A phenylalanine on one of the target's β-strands offered its ring to two of the binder's loops at once. The target was a DUF4258 domain-containing protein from the Parcubacteria group, possibly one domain of a longer chain, and the binder was a 122-residue nanobody. Every structure and binding outcome here came from computational prediction, not from measurement.

Target sequence: MSIIFTIHAKKRMIERGISRNDVEKCITNPSRIFVESEKMRYFQKSFSDDTLEVVAETRGRHYIIITAYFL

Starting nanobody, numbered sequentially along the chain: QVQLVESGGGLVQAGGSLRLSCAASGRTSSIPRMGWFRQAPGKERDIVAAINMSGGSTYYADSVKGRFTISRDNAKNTVYLQMNSLKPEDTAVYYCNALIRIGGPGDLGVSWGQGTQVTVSS

Modelled complex:
């Protein structure tokens, strides 16, 4: 699976201090995955004091990153 | 299997306040995270605020920080969004969203509410 960042997602990641590496770690080694549909998944990864949540659409062999934020 | 019921939307003048509620019902073993998304006409749906139901940690979009407060009532599986100092740019349909655990480790899902309209007039 490759990871694709939309312009919208990149803008939000900059605003929120989230690196591509943070998202890649979350997608490749998540703590939990919540399934909305065949195409929509919410990945969570616990870091020391916070949790990164990444919303992604699956498209073929790609994850399209919709948004991300720390809880 | 899990229903989210939103309430509290409406029409308010700029500078006013509204309080949204979202109650989760149905079969679930836990609800790890609840939150609010909004979608204005011609814009993408995006997160407004979210709360981790176990630890209480929160996220707020920059556009609402200091004006909106998310809170929880775990006994009722309910979250609230207190919206103060409302601006016309807050006008949107507000959707409740929950990450849910129904049973075993592989039973992790997502539920959405129907949406509630918030309209802020100038």
């Amino acid at each position: 699976m490759s990871i694709i960042f939309t312009i919208h997602a990149k803008k939000r990641m900059i605003e929120r201090g989230i690196s591509r590496n943070d998202v890649e770690k979350c997608i490749t080694n998540p703590s939990r995955i919540f399934v909305e549909s065949e195409k929509m998944r919410y990945f969570q990864k616990s870091f020391s004091d916070d949790t990164l949540e990444v919303v992604a659409e699956t498209r073929g062999r790609h994850y399209i990153i919709i948004t991300a934020y720390f809880l | 299997q899990v229903q989210l019921v939103e309430s509290g939307g409406g029409l308010v003048q700029a500078g006013g306040s509204l309080r949204l509620s979202c109650a989760a019902s149905g079969r679930t073993s836990s609800i790890p995270r609840m939150g609010w998304f909004r979608q204005a006409p011609g814009k993408e749906r995006d997160i407004v605020a979210a709360i981790n139901m176990s630890g209480g940690s929160t996220y707020y979009a920059d556009s609402v920080k200091g004006r909106f407060t998310i809170s929880r009532d775990n006994a009722k599986n309910t979250v609230y969004l207190q919206m103060n100092s409302l601006k016309p740019e807050d006008t949107a349909v507000y959707y409740c969203n929950a990450l849910i655990r129904i049973g075993g480790p592989g039973d992790l899902g997502v539920s959405w509410g129907q949406g509630t309209q918030v309209t802020v007039s100038s």

That ring was the target's Phe34, and against it lay the binder's Pro32 in CDR1 and Leu99, Leu108 and Val110 in CDR3. The last two also made backbone hydrogen bonds with the target's Val35. Nearby, binder Arg33 formed a salt bridge with target Glu53. Further along, CDR2 Tyr59 and framework Ile47 rested on the target's Tyr69, while framework Asp46 paired with the target's helical Arg12 and Arg16. Each step changed the running best, initially this design, and was compared with it.

Step 1, L108P, was predicted to be strongly deleterious. Leu108 had covered the target's Arg32, Ile33 and Phe34 and hydrogen-bonded through its backbone to Val35. With proline, no reliable binding mode emerged. Proline lacks an amide hydrogen and restricts the backbone, so it probably disrupted the strand pairing as well as removing the leucine's hydrophobic reach.

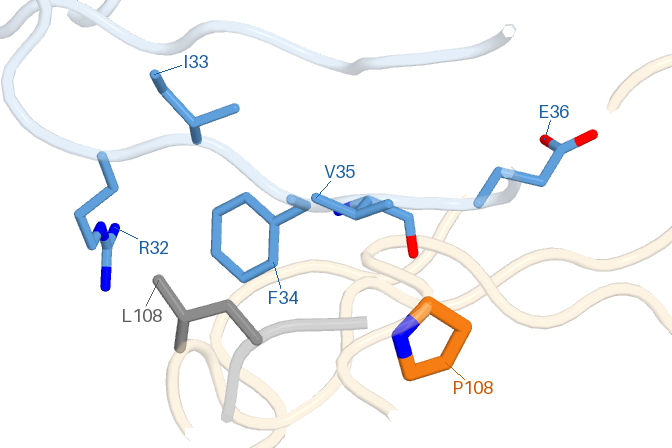
L108P overlaid on the earlier pose near target Arg32 to Glu36, with the old side chain gray, the new one orange and target residues blue. These views use one predicted model apiece and draw its polar contacts as dashes; the text counts only contacts that most of the models share.

Step 2 made R33V/L99F, and the prediction was strongly deleterious. Besides pairing with Glu53, binder Arg33 had leaned on target Leu71, while Leu99 had nestled against target Phe34 and Tyr42. The variant could not be placed with confidence. Valine cannot form the salt bridge, and phenylalanine may have crowded the target's rings; either could have been responsible.

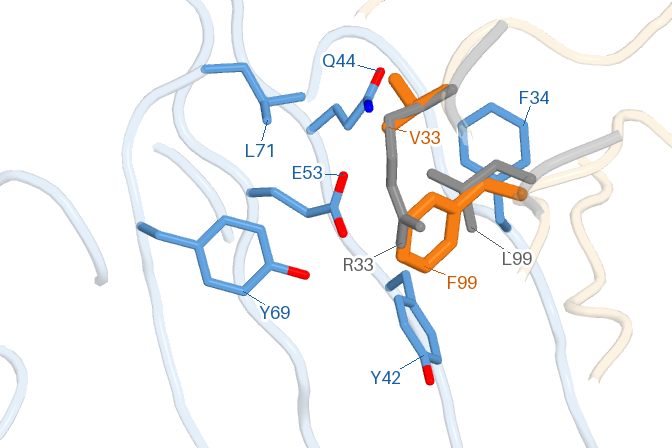
R33V/L99F overlaid on the earlier pose, with target Phe34, Tyr42, Glu53 and Leu71.

R33Y/Y59F, in step 3, was predicted to be highly deleterious. Binder Tyr59 had hydrogen-bonded to target Arg16 and lain against Arg16, Tyr69 and Leu71. Phenylalanine kept its ring without the hydroxyl, while tyrosine at 33 removed the charge facing Glu53. No dependable complex was modelled, and the two effects could not be separated.

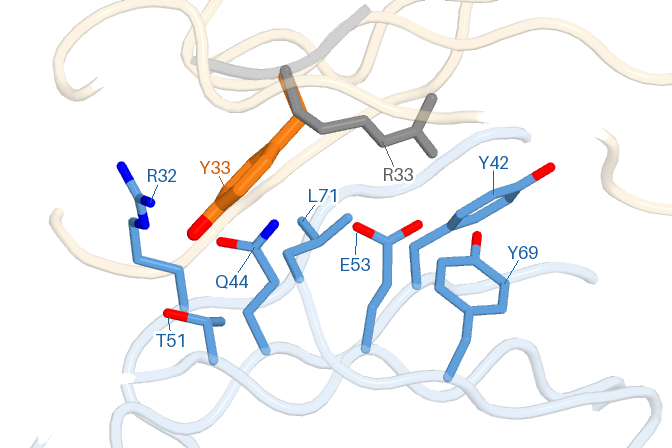
R33Y overlaid on the earlier pose, near target Tyr42, Glu53 and Leu71.

For Y59V/L99R in step 4, the predicted effect was strongly deleterious, and the binder's position became uncertain. Valine offered much less surface to target Arg16 and Tyr69 than the tyrosine ring had. Arginine put a charge where Leu99 had met Phe34 and Tyr42, plausibly a poor match for that largely nonpolar spot.

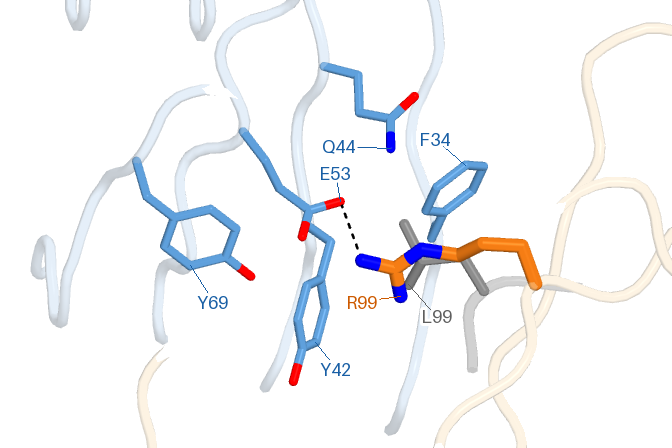
L99R among target Phe34, Tyr42, Gln44 and Glu53.

Step 5 introduced I100L/V110L, which was predicted to be deleterious. In CDR3, Ile100 had only grazed target Phe34, whereas Val110 had fitted against Phe34, Glu36 and Tyr42. The variant had no trustworthy pose. Both changes preserved hydrophobicity but gave up β-branching, which favors an extended backbone, so shape may have mattered here.

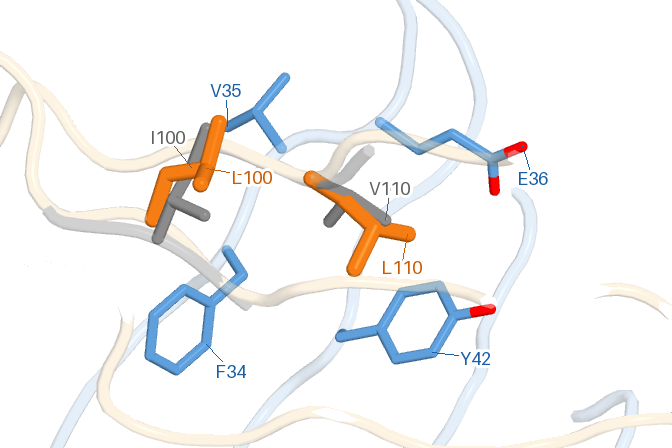
I100L/V110L beside target Phe34, Val35, Glu36 and Tyr42.

P32Y alone was predicted to be deleterious in step 6. The binder's compact proline had sat against target Arg32 and Phe34, and with tyrosine the complex was no longer confidently modelled. The larger ring may not have fitted, or CDR1 may have relied on proline's rigidity.

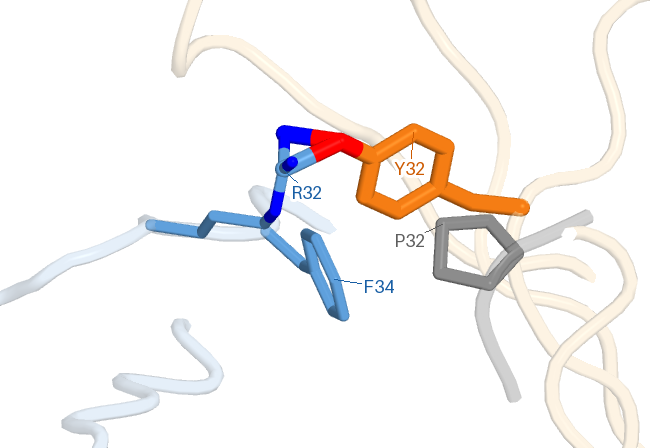
P32Y next to target Arg32 and Phe34.

Step 7, R33Q/G109F, came out as strongly deleterious in the prediction, with no convincing placement of the binder. Glutamine is long and polar but could not reproduce the ionic pairing with target Glu53. Binder Gly109 had brushed Phe34 and Val35, and phenylalanine added bulk between the two CDR3 residues paired with that strand. Neither change was tested alone.

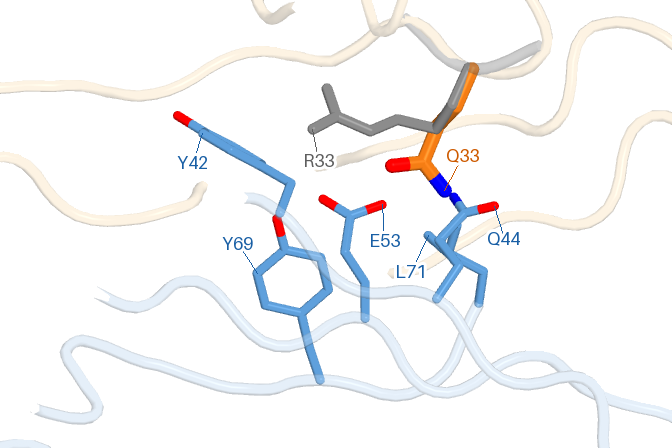
R33Q overlaid on the earlier pose, near target Gln44, Glu53 and Leu71.

In step 8, G55S/T58W was predicted to be beneficial and became the running best. Both positions lay in CDR2. Neither glycine nor serine at 55 held a lasting contact with the target, and tryptophan at 58 only skimmed target Phe70 and Leu71, as threonine had. These contacts did not explain the gain, though an effect on the loop's own shape was possible.

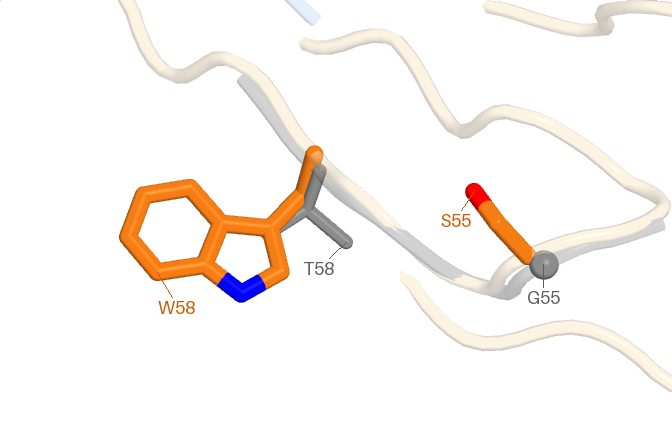
G55S/T58W, with no target residue near enough to be drawn.

Step 9 tested R33E, and it was predicted to be severely deleterious. A negative side chain replaced the positive one that had paired with target Glu53 and touched Leu71, and no reliable pose remained. As a single change, this tied the loss directly to binder position 33. The likeliest reason was that attraction to Glu53 had turned into repulsion.

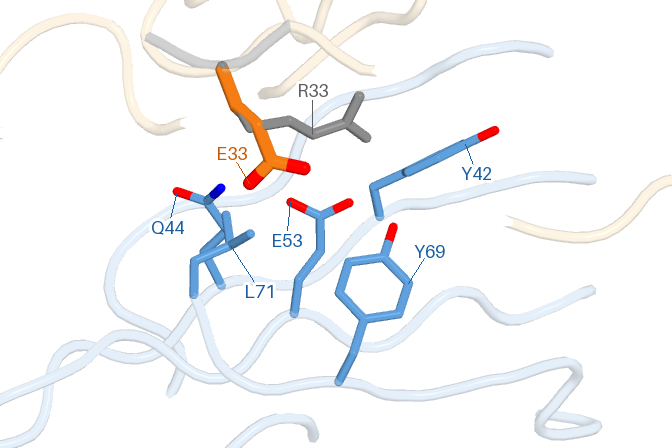
R33E overlaid on the earlier pose, with target Tyr42, Glu53 and Leu71.

The prediction for step 10, R33F/L99I, was strongly deleterious. Phenylalanine might have covered target Leu71 but offered Glu53 no partner, and isoleucine moved the branch point of the side chain facing Phe34 and Tyr42. The binding mode was left unresolved. Losing the arginine could have been enough, so the step said little about isoleucine itself.

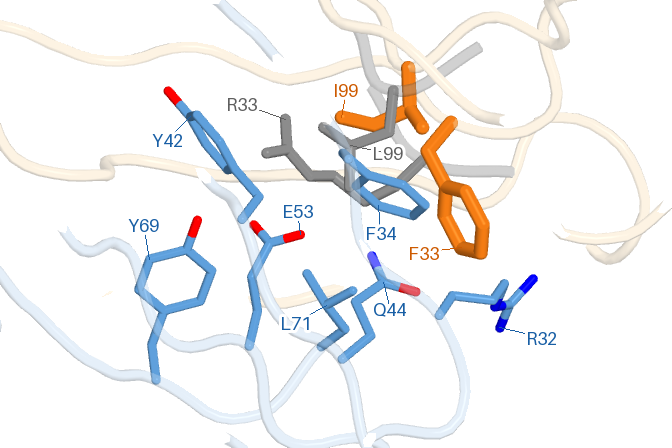
R33F/L99I with target Phe34, Tyr42, Glu53 and Leu71.

R33P/L99S followed in step 11 and was predicted to be highly deleterious, without a credible complex. Proline removed the charge facing target Glu53 and placed a second rigid residue after binder Pro32. Serine, small and polar, would have left much of the Phe34 and Tyr42 surface uncovered. Both plausibly contributed.

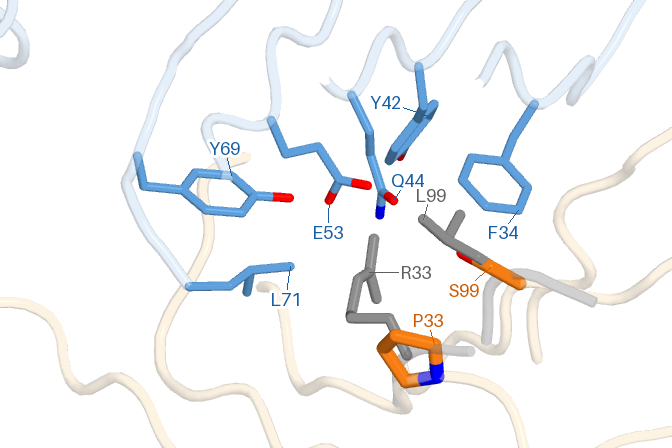
R33P/L99S near target Phe34, Tyr42, Gln44 and Glu53.

Step 12, Y59W/R101W, had a strongly deleterious predicted outcome. In the running best, Tyr59 lay on target Arg16 and Tyr69 and hydrogen-bonded to the former, while CDR3 Arg101 had no persistent target contact. The variant could not be positioned reliably. The wider indole may have fitted poorly at 59, although tryptophan at 101 could also have disturbed CDR3.

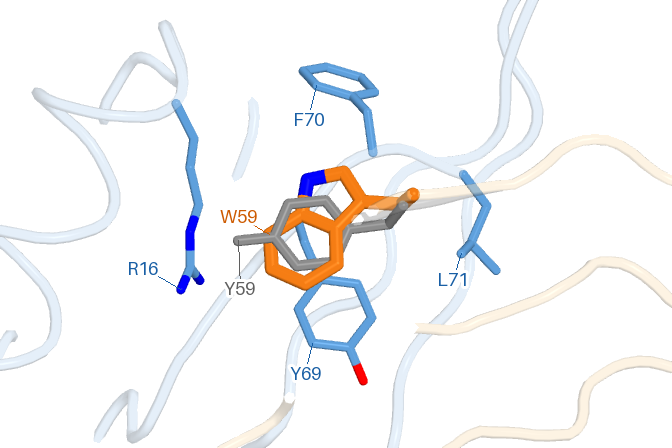
Y59W overlaid on the earlier pose, beside target Arg16, Tyr69, Phe70 and Leu71.

Y59H/G109R was predicted to be beneficial in step 13, and the pair was carried forward. His59 still rested on target Arg16 and Tyr69 but lacked tyrosine's hydrogen bond, so that bond appeared dispensable. Binder Arg109, like the glycine, made only glancing contact with Phe34 and Val35. Elsewhere, binder Asn97 gained a hydrogen bond to Tyr42, and Val110 settled against Val35 and recovered a backbone hydrogen bond to it that the previous running best had lacked. Replacing a flexible glycine may have steadied this part of CDR3, but neither change could be credited alone.

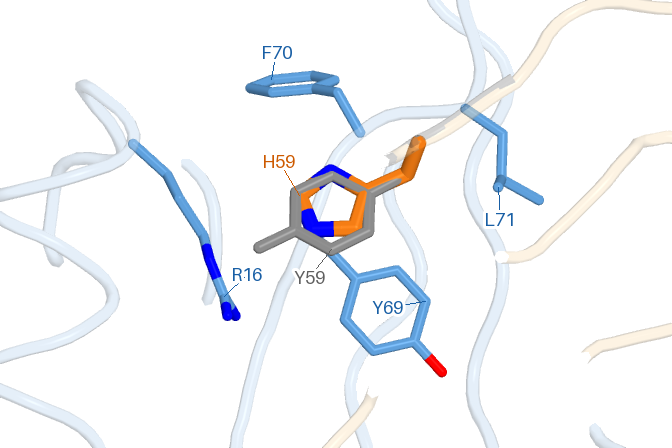
Y59H with target Arg16, Tyr69, Phe70 and Leu71.

Step 14 made L108M/V110T, predicted to be strongly deleterious. Both binder residues kept their backbone hydrogen bonds with target Val35. Met108, however, lost leucine's contact with Ile33, and Thr110 stayed on Glu36 and Tyr42 but no longer packed against Phe34 or Val35. Threonine matches valine's shape with a hydroxyl in place of a methyl, and methionine is more flexible than leucine. The result suggested that strand pairing needed close nonpolar packing alongside it.

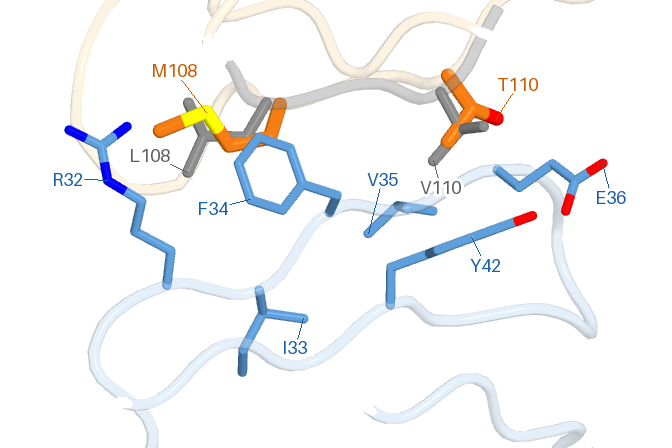
L108M/V110T along target Arg32 to Glu36, with Tyr42 nearby.

With R101D in step 15, the predicted effect was beneficial, giving a new running best. Neither side chain made a stable contact with the target, and the hydrogen bond from binder Asn97 to target Tyr42 disappeared, so direct contacts did not account for the improvement. In the starting model, Arg101 had been close to the target's like-charged Arg32. Reversing the charge may therefore have helped at longer range, but no new salt bridge was seen.

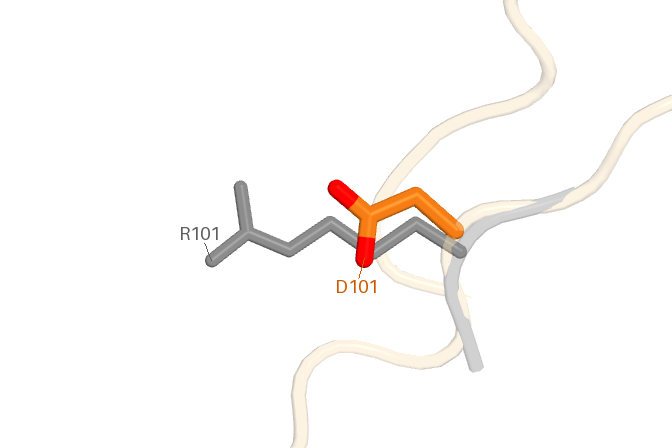
R101D, with no target residue close enough to be shown.

Step 16, R33Y/V110W, was predicted to be strongly deleterious and yielded no dependable binding mode. Tyrosine again removed the salt bridge to target Glu53. Tryptophan was probably too large for the space that Val110 had occupied among Phe34, Val35, Glu36 and Tyr42, though its share of the loss was unknown.

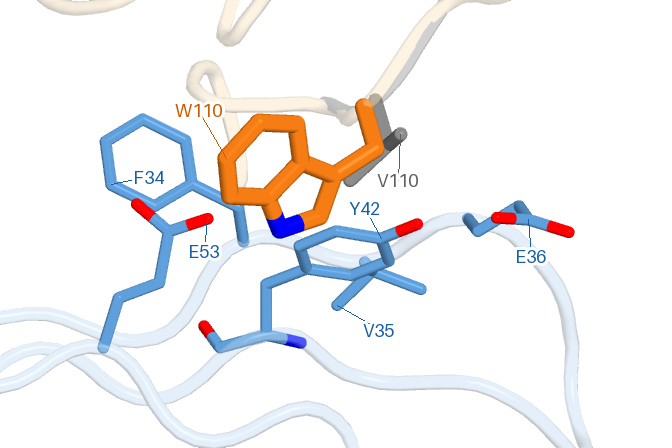
V110W overlaid on the earlier pose, among target Phe34, Val35, Glu36 and Tyr42.

In step 17, R33N/V110N was predicted to be highly deleterious, leaving the binder's placement uncertain. Asparagine at 33 was short and uncharged where arginine had reached target Glu53. At 110 it put a polar amide against Phe34 and Tyr42, which probably suited them less than valine's methyl groups had.

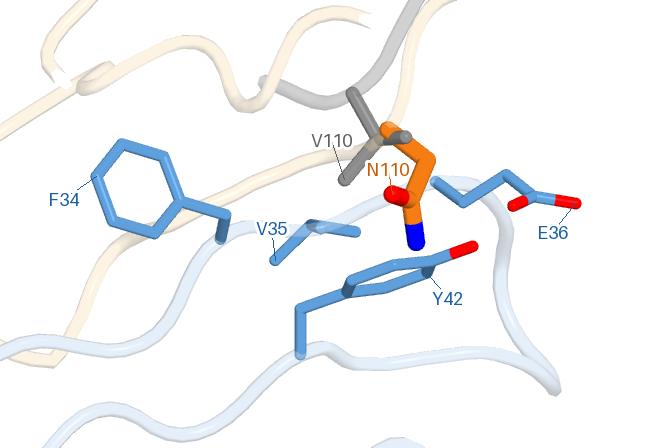
V110N overlaid on the earlier pose, near target Phe34, Val35, Glu36 and Tyr42.

The best design overall was the one from step 15, carrying G55S/T58W/Y59H/R101D/G109R. It was predicted to bind far better than the start, with a confidently modelled interface.

Final nanobody: QVQLVESGGGLVQAGGSLRLSCAASGRTSSIPRMGWFRQAPGKERDIVAAINMSSGSWHYADSVKGRFTISRDNAKNTVYLQMNSLKPEDTAVYYCNALIDIGGPGDLRVSWGQGTQVTVSS

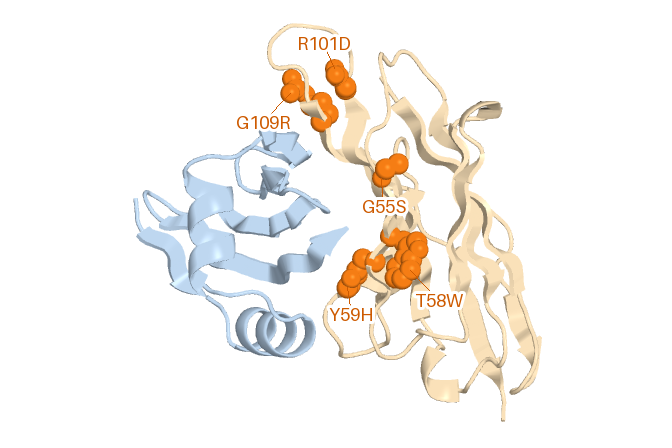
The whole final complex, with the target pale blue, the binder pale orange and side chains that differ from the start as orange spheres.

Taken together, the predictions favored a binder that paired CDR3 with the target's backbone at Val35 and surrounded Phe34 with well-fitted nonpolar side chains: Pro32, Leu99, Leu108 and Val110. They also favored a long, positive side chain at 33 to meet target Glu53. Every variant lacking Arg33 fared far worse, though only the glutamate was tested alone. Likewise, no variant replacing Leu99 or Val110 improved, but each carried a second change.

At binder position 59, a modest aromatic ring against target Arg16 and Tyr69 suited the models, with no need for the hydrogen bond. The final framework contributed Asp46 paired with target Arg12, Ile47 on Tyr69 and Trp112 hydrogen-bonded to Glu36, none of them varied. Binder Asp62 near target Glu15 remained an untested like-charge pairing.

The predicted gains came from changes around the rim of this interface, in CDR2 and at CDR3 positions 101 and 109, with the core left intact. The predictions argued most directly against proline at 108, tyrosine at 32 and a negative charge at 33, and more tentatively against added bulk or polarity at 99 and 110.